The binder covered a largely nonpolar face of the target's β-strands, rimmed by loops and charged side chains. The target was the bacterial 23S rRNA methyltransferase RlmCD, possibly a single domain of it.

Target sequence: MARQGLRPDVVVLDPPRRGCAREALDAVIAMKAPRLVYVSCEPGTLARDLRYLAIRGYQVREVQPVDMFPWTHHVESIVLMTNSGLKGK

Starting 75-residue minibinder: GFRRFLREVLELPRQLLSNPELRAASPDVSDAEVEEFRERIERLLAAPVSPELRREFVRYLRAFARRFAGYFASQ

Predicted starting complex, target first:
């Protein structure tokens, strides 16, 4: 993918239960997007990946749980993260 | 609230899908597909808050991530 002229304002991550590979997180960080949206079905790998992103300056702004199947306890977490150093806001 | 969160999160794909540089970098994505993703944002922003809206929001984010994974996400 050509990165010339593309600095995305947002990146959306929707990994499987095992979470993101570190290489994928590194690639996302290298894009220098000021905002990340992470959609997760697994709290353990979410916490791991968010911690890694936090070391690189991404702060959690908000978490919204969504019950996708009310009878099954299948809850997705939507996490908005920002890196204010990249946009100045 | 949820409506503020929804608006904040969707504004970013909304801006991205209007960027002509994305279109130039993404020859495998048709104009019709981009317009569909944009129109779906507008429907989500206009709908009243409900459990169904929350589910549709998650489905949208997943669809967006899958269709544009070669640009922003994945392994």
């Amino acid at each position: 993918m050509a990165r010339q002229g593309l600095r995305p304002d947002v990146v959306v991550l929707d990994p499987p239960r095992r979470g993101c590979a570190r290489e994928a997180l590194d690639a996302v960080i290298a894009m220098k997007a000021p905002r990340l949206v992470y959609v997760s079905c697994e709290p353990g790998t979410l916490a791991r990946d968010l911690r890694y992103l936090a070391i690189r300056g991404y702060q959690v702004r908000e978490v919204q749980p969504v019950d996708m199947f009310p009878w099954t306890h299948h809850v997705e977490s939507i996490v908005l993260m920002t890196n204010s150093g990249l946009k100045g806001k | 609230g949820f409506r503020r969160f929804l608006r904040e999160v969707l504004e970013l794909p909304r801006q991205l899908l209007s960027n002509p540089e994305l279109r130039a970098a993404s020859p495998d994505v048709s104009d019709a597909e981009v317009e569909e993703f944009r129109e779906r944002i507008e429907r989500l922003l206009a709908a009243p808050v409900s459990p169904e809206l929350r589910r549709e929001f998650v489905r949208y984010l997943r669809a967006f991530a899958r269709r544009f994974a070669g640009y922003f996400a994945s392994q």

All structures and binding outcomes here came from computation, and none was measured experimentally.

Binder helices 1 and 4 lay against the strands, while helices 2 and 3 made little or no contact. Each variant was built on the best design so far, called the reference, and compared with it. Mutations always refer to the binder.

The first variant combined E21R, R54K and S74L. E21 had grazed target G5 and L6, R54 had packed on target V66, and S74 had brushed target A24. Predicted binding was essentially unchanged, so the starting design remained the reference. K54 still lay on V66, plausibly because lysine, like arginine, has a long aliphatic stem. R21 and L74 found no steady partner, and binder R4 lost its salt bridge to target E62.

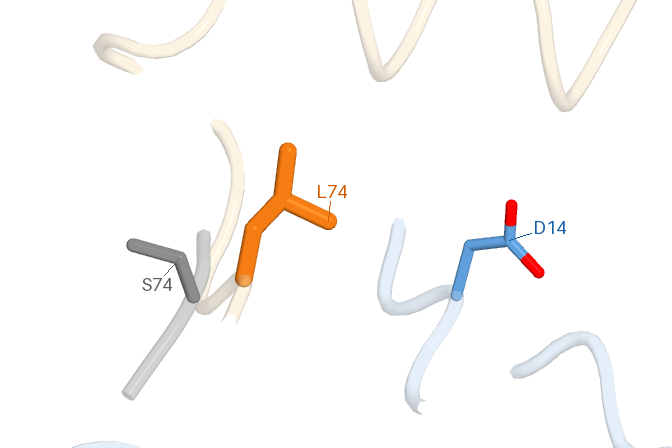
S74L near target D14, with the old side chain in gray, the new one in orange and target residues in blue. In every panel, a dashed line is a polar contact in that particular model; a bond that most other predictions lack is treated as absent in the text.

Q15G, R59W and Y71W came next. Q15 and R59 had only skimmed target D9 and M68, respectively, while Y71 had rested on target M1. The variant was level with the reference by the score and was set aside. G15 made no stable contact, W59 packed on M68, and W71 only grazed target M31. A gain at one site may have offset a loss at another.

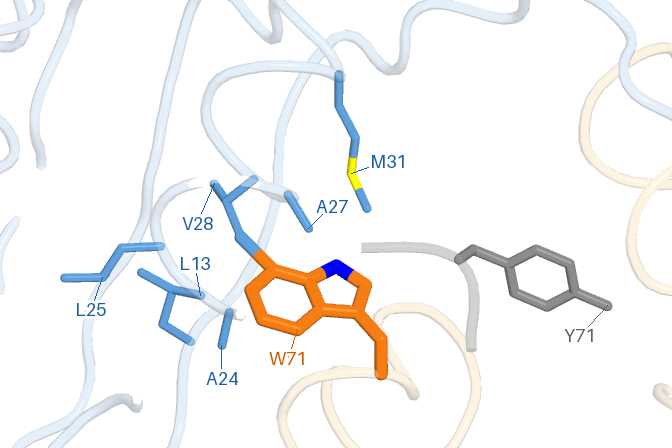
Y71W with target A24, A27, V28 and M31, the old binder overlaid on the new pose.

E21R was then made alone, reversing the charge of the helix 2 residue beside target G5 and L6. The mutation was computed to be neutral and was not kept. R21 hydrogen-bonded to the G5 backbone and packed on L6. Such exposed contacts may gain little because water competes for the same polar groups.

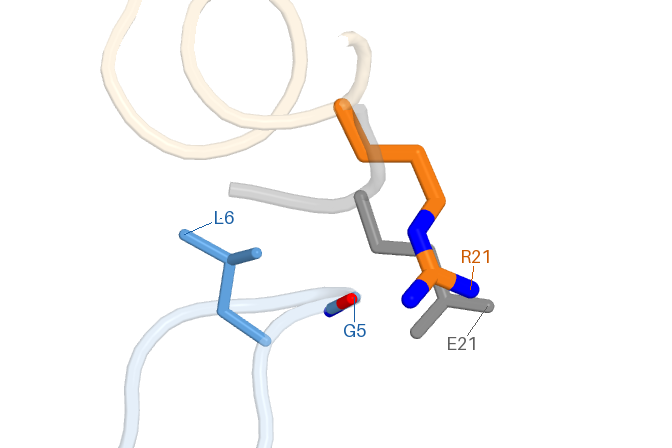
E21R beside target G5 and L6.

G1S added a small polar side chain at the binder's N-terminus, where glycine had barely reached target E62. No real change in binding was predicted, and the reference stood. S1 brushed target E62 and Q64, but a chain end is probably too mobile to profit from such light contact.

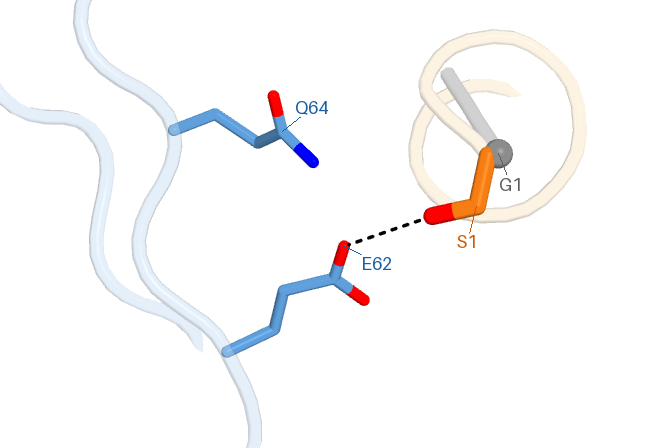
G1S with target E62 and Q64.

P13V and Q15R were paired in helix 1, where P13 had lightly touched target V10 and Q15 had skimmed target D9. The variant was far superior by the score and became the reference. V13 still only grazed V10, and R15 lay near target R35, a like charge, but binder L16 now packed on V10. Proline lacks the amide hydrogen needed for helical hydrogen bonding, so its removal may have regularized the helix and seated L16. Neither mutation was tested alone, however.

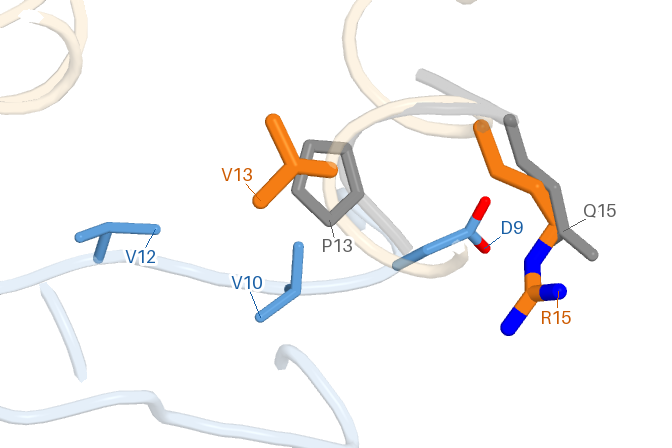
P13V and Q15R with target D9, V10 and V12.

The next variant carried F2M, E8A and L16F. F2 had grazed target Q64, E8 had packed on target L80 near the like charge of target E62, and L16 had covered target P8 and V10. These mutations were predicted to weaken binding greatly and were dropped. M2 packed on Q64, but A8 lost L80, F16 kept only P8, and binder R4 lost its bridge to E62. Thinner packing along helix 1 was a likely cause, though no single mutation could be blamed.

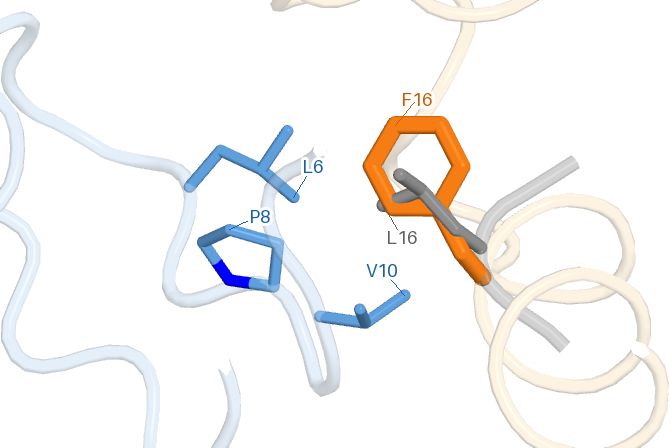
L16F with target L6, P8 and V10.

V9L enlarged by one methylene group the helix 1 side chain that sat on target V37. The variant was expected to be a much weaker binder and was rejected. It could no longer be placed on the target with confidence. The space over V37 probably fitted a compact valine too closely to admit the longer leucine.

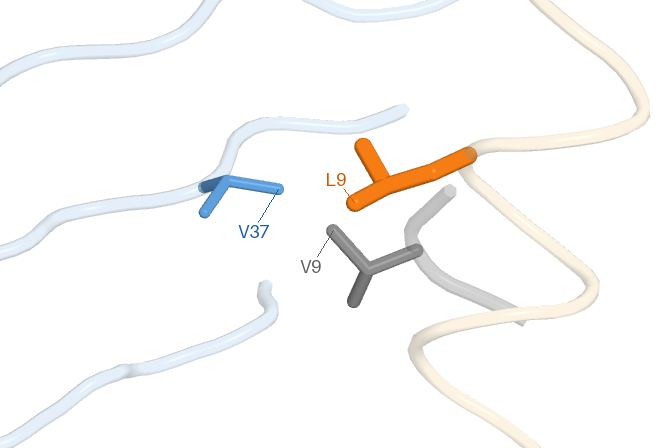
V9L beside target V37.

R62Y and F72I both altered helix 4. R62 had formed salt bridges with target D14 and E76, and F72 had packed on target V11. The pair was computed to be strongly unfavorable, leaving the reference in place. No reliable binding mode emerged. Tyrosine cannot balance two carboxylates as arginine can, and isoleucine has less reach than phenylalanine, so either mutation or both could have been responsible.

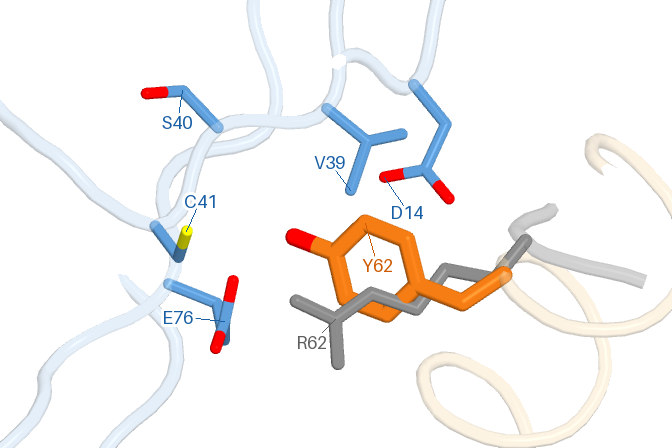
R62Y with target D14, V39 and E76, the variant overlaid on the earlier design's pose.

Y71V removed an aromatic ring that, in this reference, lay on target P8. The variant tied with the reference by the score and was not adopted. V71 made only glancing contacts with target M1, L6 and M31. As tryptophan had also been tolerated here in combination, this position seemed to contribute little.

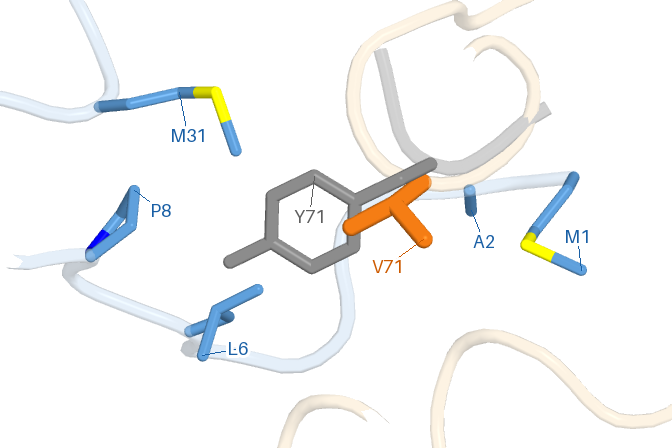
Y71V among target M1, L6, P8 and M31.

L61I moved the branch point of a helix 4 side chain that packed on target V39 and I78. Binding was predicted to stay about the same, and leucine was retained. I61 kept V39 but lost I78, while binder R62 gained packing on V39 and binder F72 on target V12. An isomer of equal volume apparently allowed small compensating adjustments.

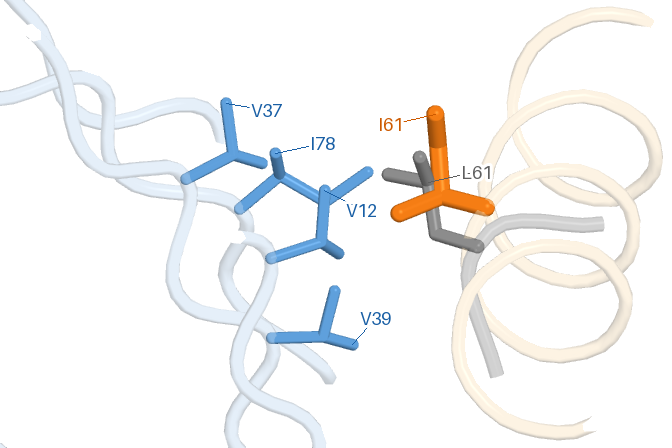
L61I over target V12, V37, V39 and I78.

R4I, V9L and R55M were then combined. R4 had paired with target E62, V9 had sat on target V37, and R55 had packed on target M68. The set was predicted to diminish binding sharply and was discarded. Its position on the target was uncertain. Because V9L alone had done the same, the result said little about either arginine.

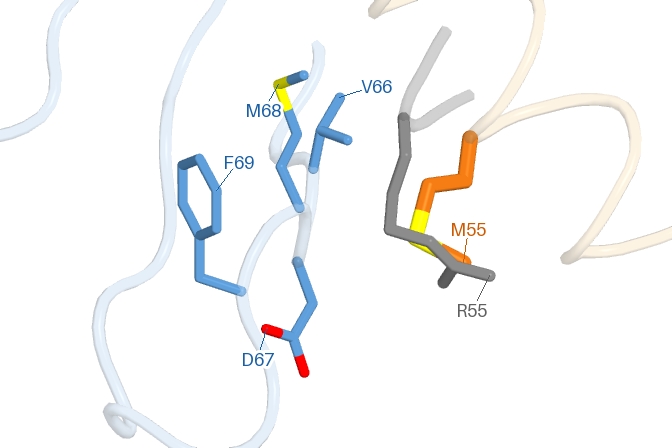
R55M with target V66, D67, M68 and F69.

L61F put an aromatic ring in place of the leucine over target V39 and I78. This variant was far inferior by the score, and the reference was unchanged. No trustworthy complex was obtained. Since isoleucine had been accepted, the likely problem was bulk: a rigid ring could hold helix 4 away from the strands.

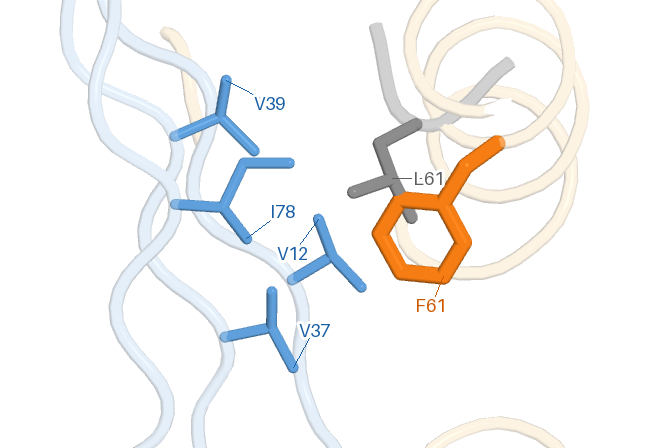
L61F over target V12, V37, V39 and I78.

R15V and R54L replaced two arginines with nonpolar residues. R15 had been close to target R35, and R54 had lain on target V66. A much weaker binder was expected from this pair, so neither mutation was kept. V15 grazed target D9, L54 packed on target Q64 and V66, and the bridge from binder R4 to target E62 disappeared. That bridge had also been lost in the neutral first variant, so the contacts did not explain the drop. Valine's low helix propensity or the loss of two positive charges may have mattered.

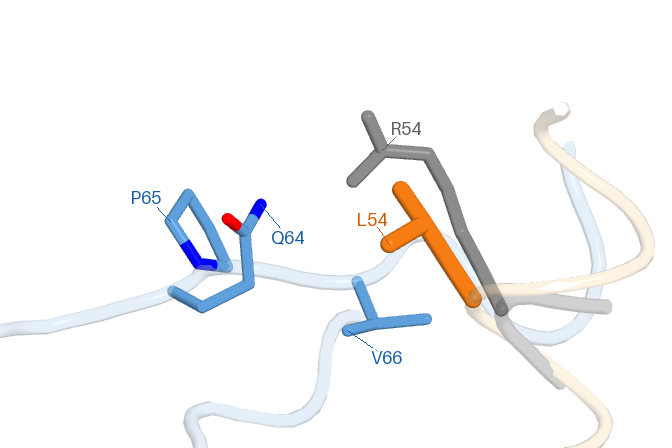
R54L with target Q64, P65 and V66.

F5Y, E8K and L12I changed one face of helix 1. F5 had packed on target E62, Q64 and I78, E8 on target L80, and L12 on target V10 and R35. Together the mutations were computed to be highly unfavorable and were abandoned. The binder had no dependable placement. A buried hydroxyl, a reversed charge or an awkward β-branch could each have disturbed this face, and the variant could not distinguish among them.

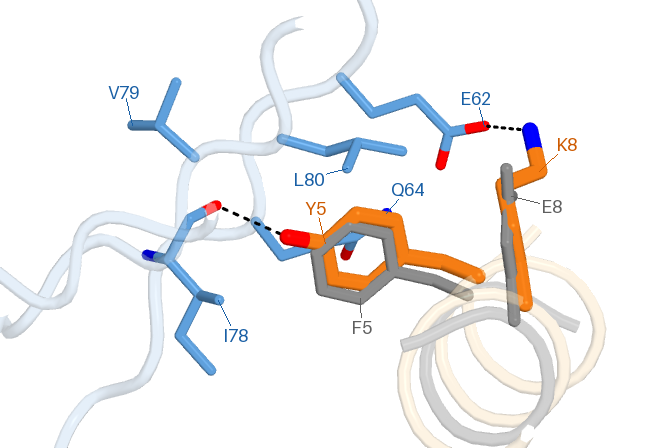
F5Y and E8K with target E62, Q64, I78 and L80.

L22F enlarged a helix 2 residue that had made no steady contact with the target. The mutation was predicted to strengthen binding, and the variant became the reference. F22 itself only brushed target L6, but binder E8 gained a salt bridge to target R61. The benefit was probably indirect, perhaps from altered packing within the binder that adjusted the position of helix 1.

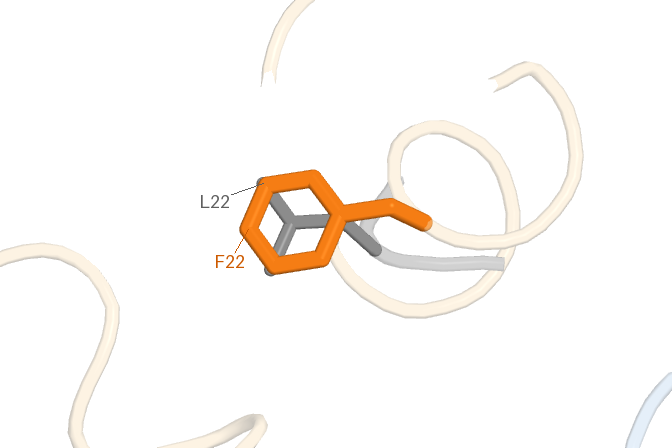
L22F, with no target residue near enough to be drawn.

E21R, F57L and S74L followed. E21 by then packed on target L6, F57 lay on target I78, and S74 had no stable partner. The combination was predicted to boost binding and was adopted as the reference. R21 and L57 kept their predecessors' contacts, L74 grazed target L13 and V28, and binder R54 gained a hydrogen bond to target Q64. Binder F5 lost packing on target L80, and binder R15 lost a salt bridge it had formed with target D9. The smaller L57 may have let helix 4 settle better. E21R and S74L had appeared in a neutral variant before, but on a different reference, so F57L could not be given sole credit.

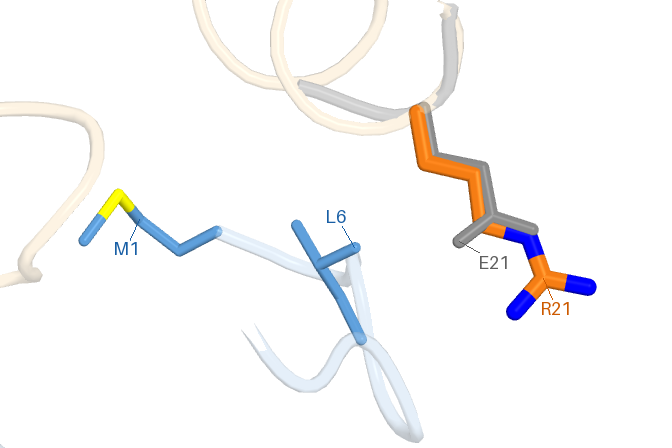
E21R with target M1 and L6.

E42D shortened an acidic side chain in helix 3 that had no lasting target contact. Its computed effect was negligible, and it was not carried forward. D42 likewise stayed clear of the target, although binder F2 gained packing on target Q64. A conservative change away from the interface presumably had little to disturb.

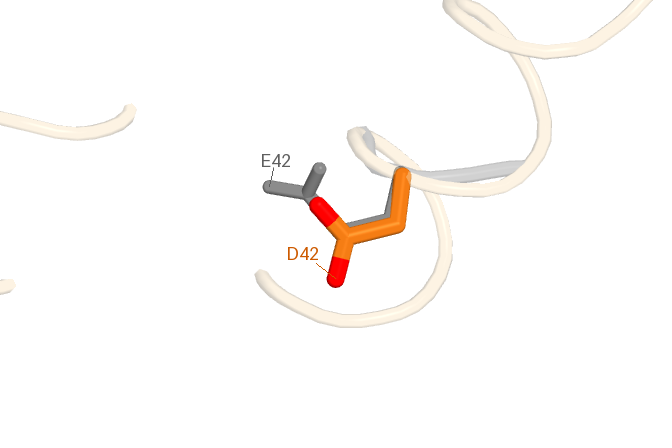
E42D, with no target residue close enough to be shown.

N19D, S26T and A73G all fell in binder loops. N19 had skimmed target D9, S26 had lacked a steady partner, and A73 had brushed target A27 and M31. By the score the variant matched the reference, which was retained. D19 and T26 made no steady contact, G73 grazed target A2, and binder R15 regained its bridge to D9. These peripheral contacts apparently carried little weight.

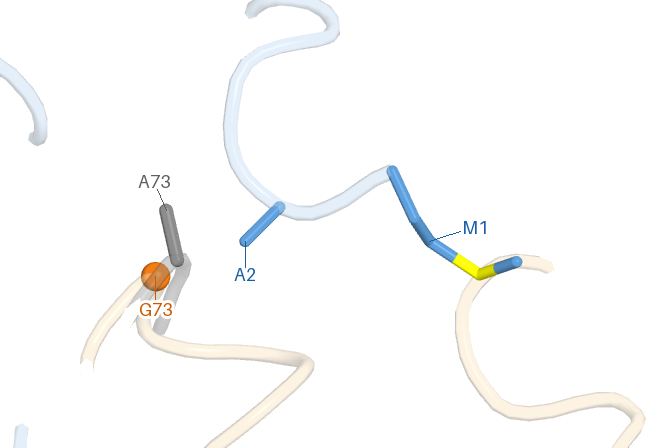
A73G near target M1 and A2.

E11G and R54K were made together. E11 had no steady target contact, whereas R54 hydrogen-bonded to target Q64 and packed on target V66. The variant was expected to bind about as well as the reference and did not replace it. G11 remained out of contact, K54 kept V66 but lost the hydrogen bond, and binder F2 packed on Q64. Lysine again seemed an adequate substitute for arginine.

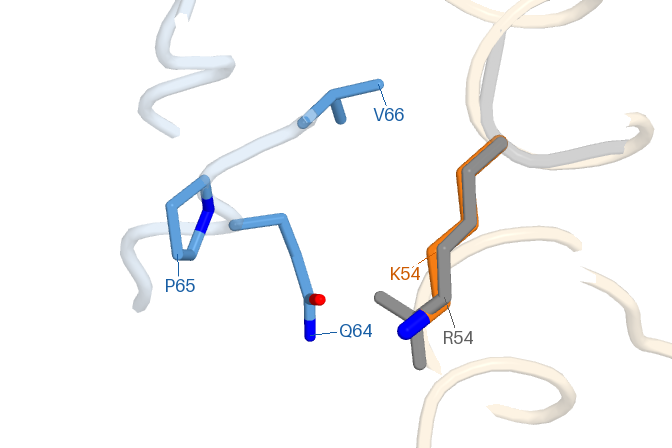
R54K with target Q64, P65 and V66.

The best design overall carried P13V, Q15R, E21R, L22F, F57L and S74L. It was far superior to the starting design by the score, and its interface was predicted with confidence.

Final sequence: GFRRFLREVLELVRRLLSNPRFRAASPDVSDAEVEEFRERIERLLAAPVSPELRRELVRYLRAFARRFAGYFALQ

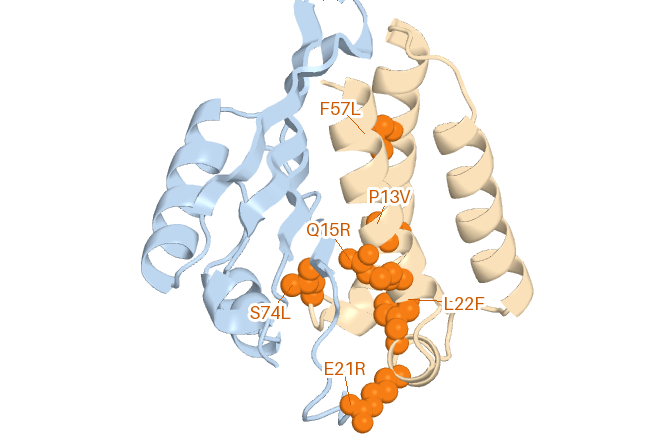
The final complex, with the target in pale blue, the binder in pale orange and side chains that differ from the start as orange spheres.

For this target, the predictions favored closely fitted nonpolar side chains over the strands. In binder helix 1, F5 covered target I78, V9 met target V37, and L12 and L16 shared target V10. In helix 4, L57, V58 and L61 converged on target I78, F64 and A65 covered target V12, and F72 reached target V11 and M31. Size mattered most clearly at binder positions 9 and 61, which called for a compact valine and for leucine or isoleucine, respectively.

At the rim, the favored design matched the target's charges, with binder R62 against target D14 and E76, binder R66 against D14, and binder E8 against target R61. A long basic side chain suited position 54 over target V66, while positions 1, 42 and 71 tolerated the substitutions tried. Predicted gains also came from near the edges, with V13 and R15 together and with F22. The predictions argued against extra bulk at positions 9 and 61 and, less certainly because those mutations came in groups, against stripping away the rim arginines or reshaping the contact face of helix 1.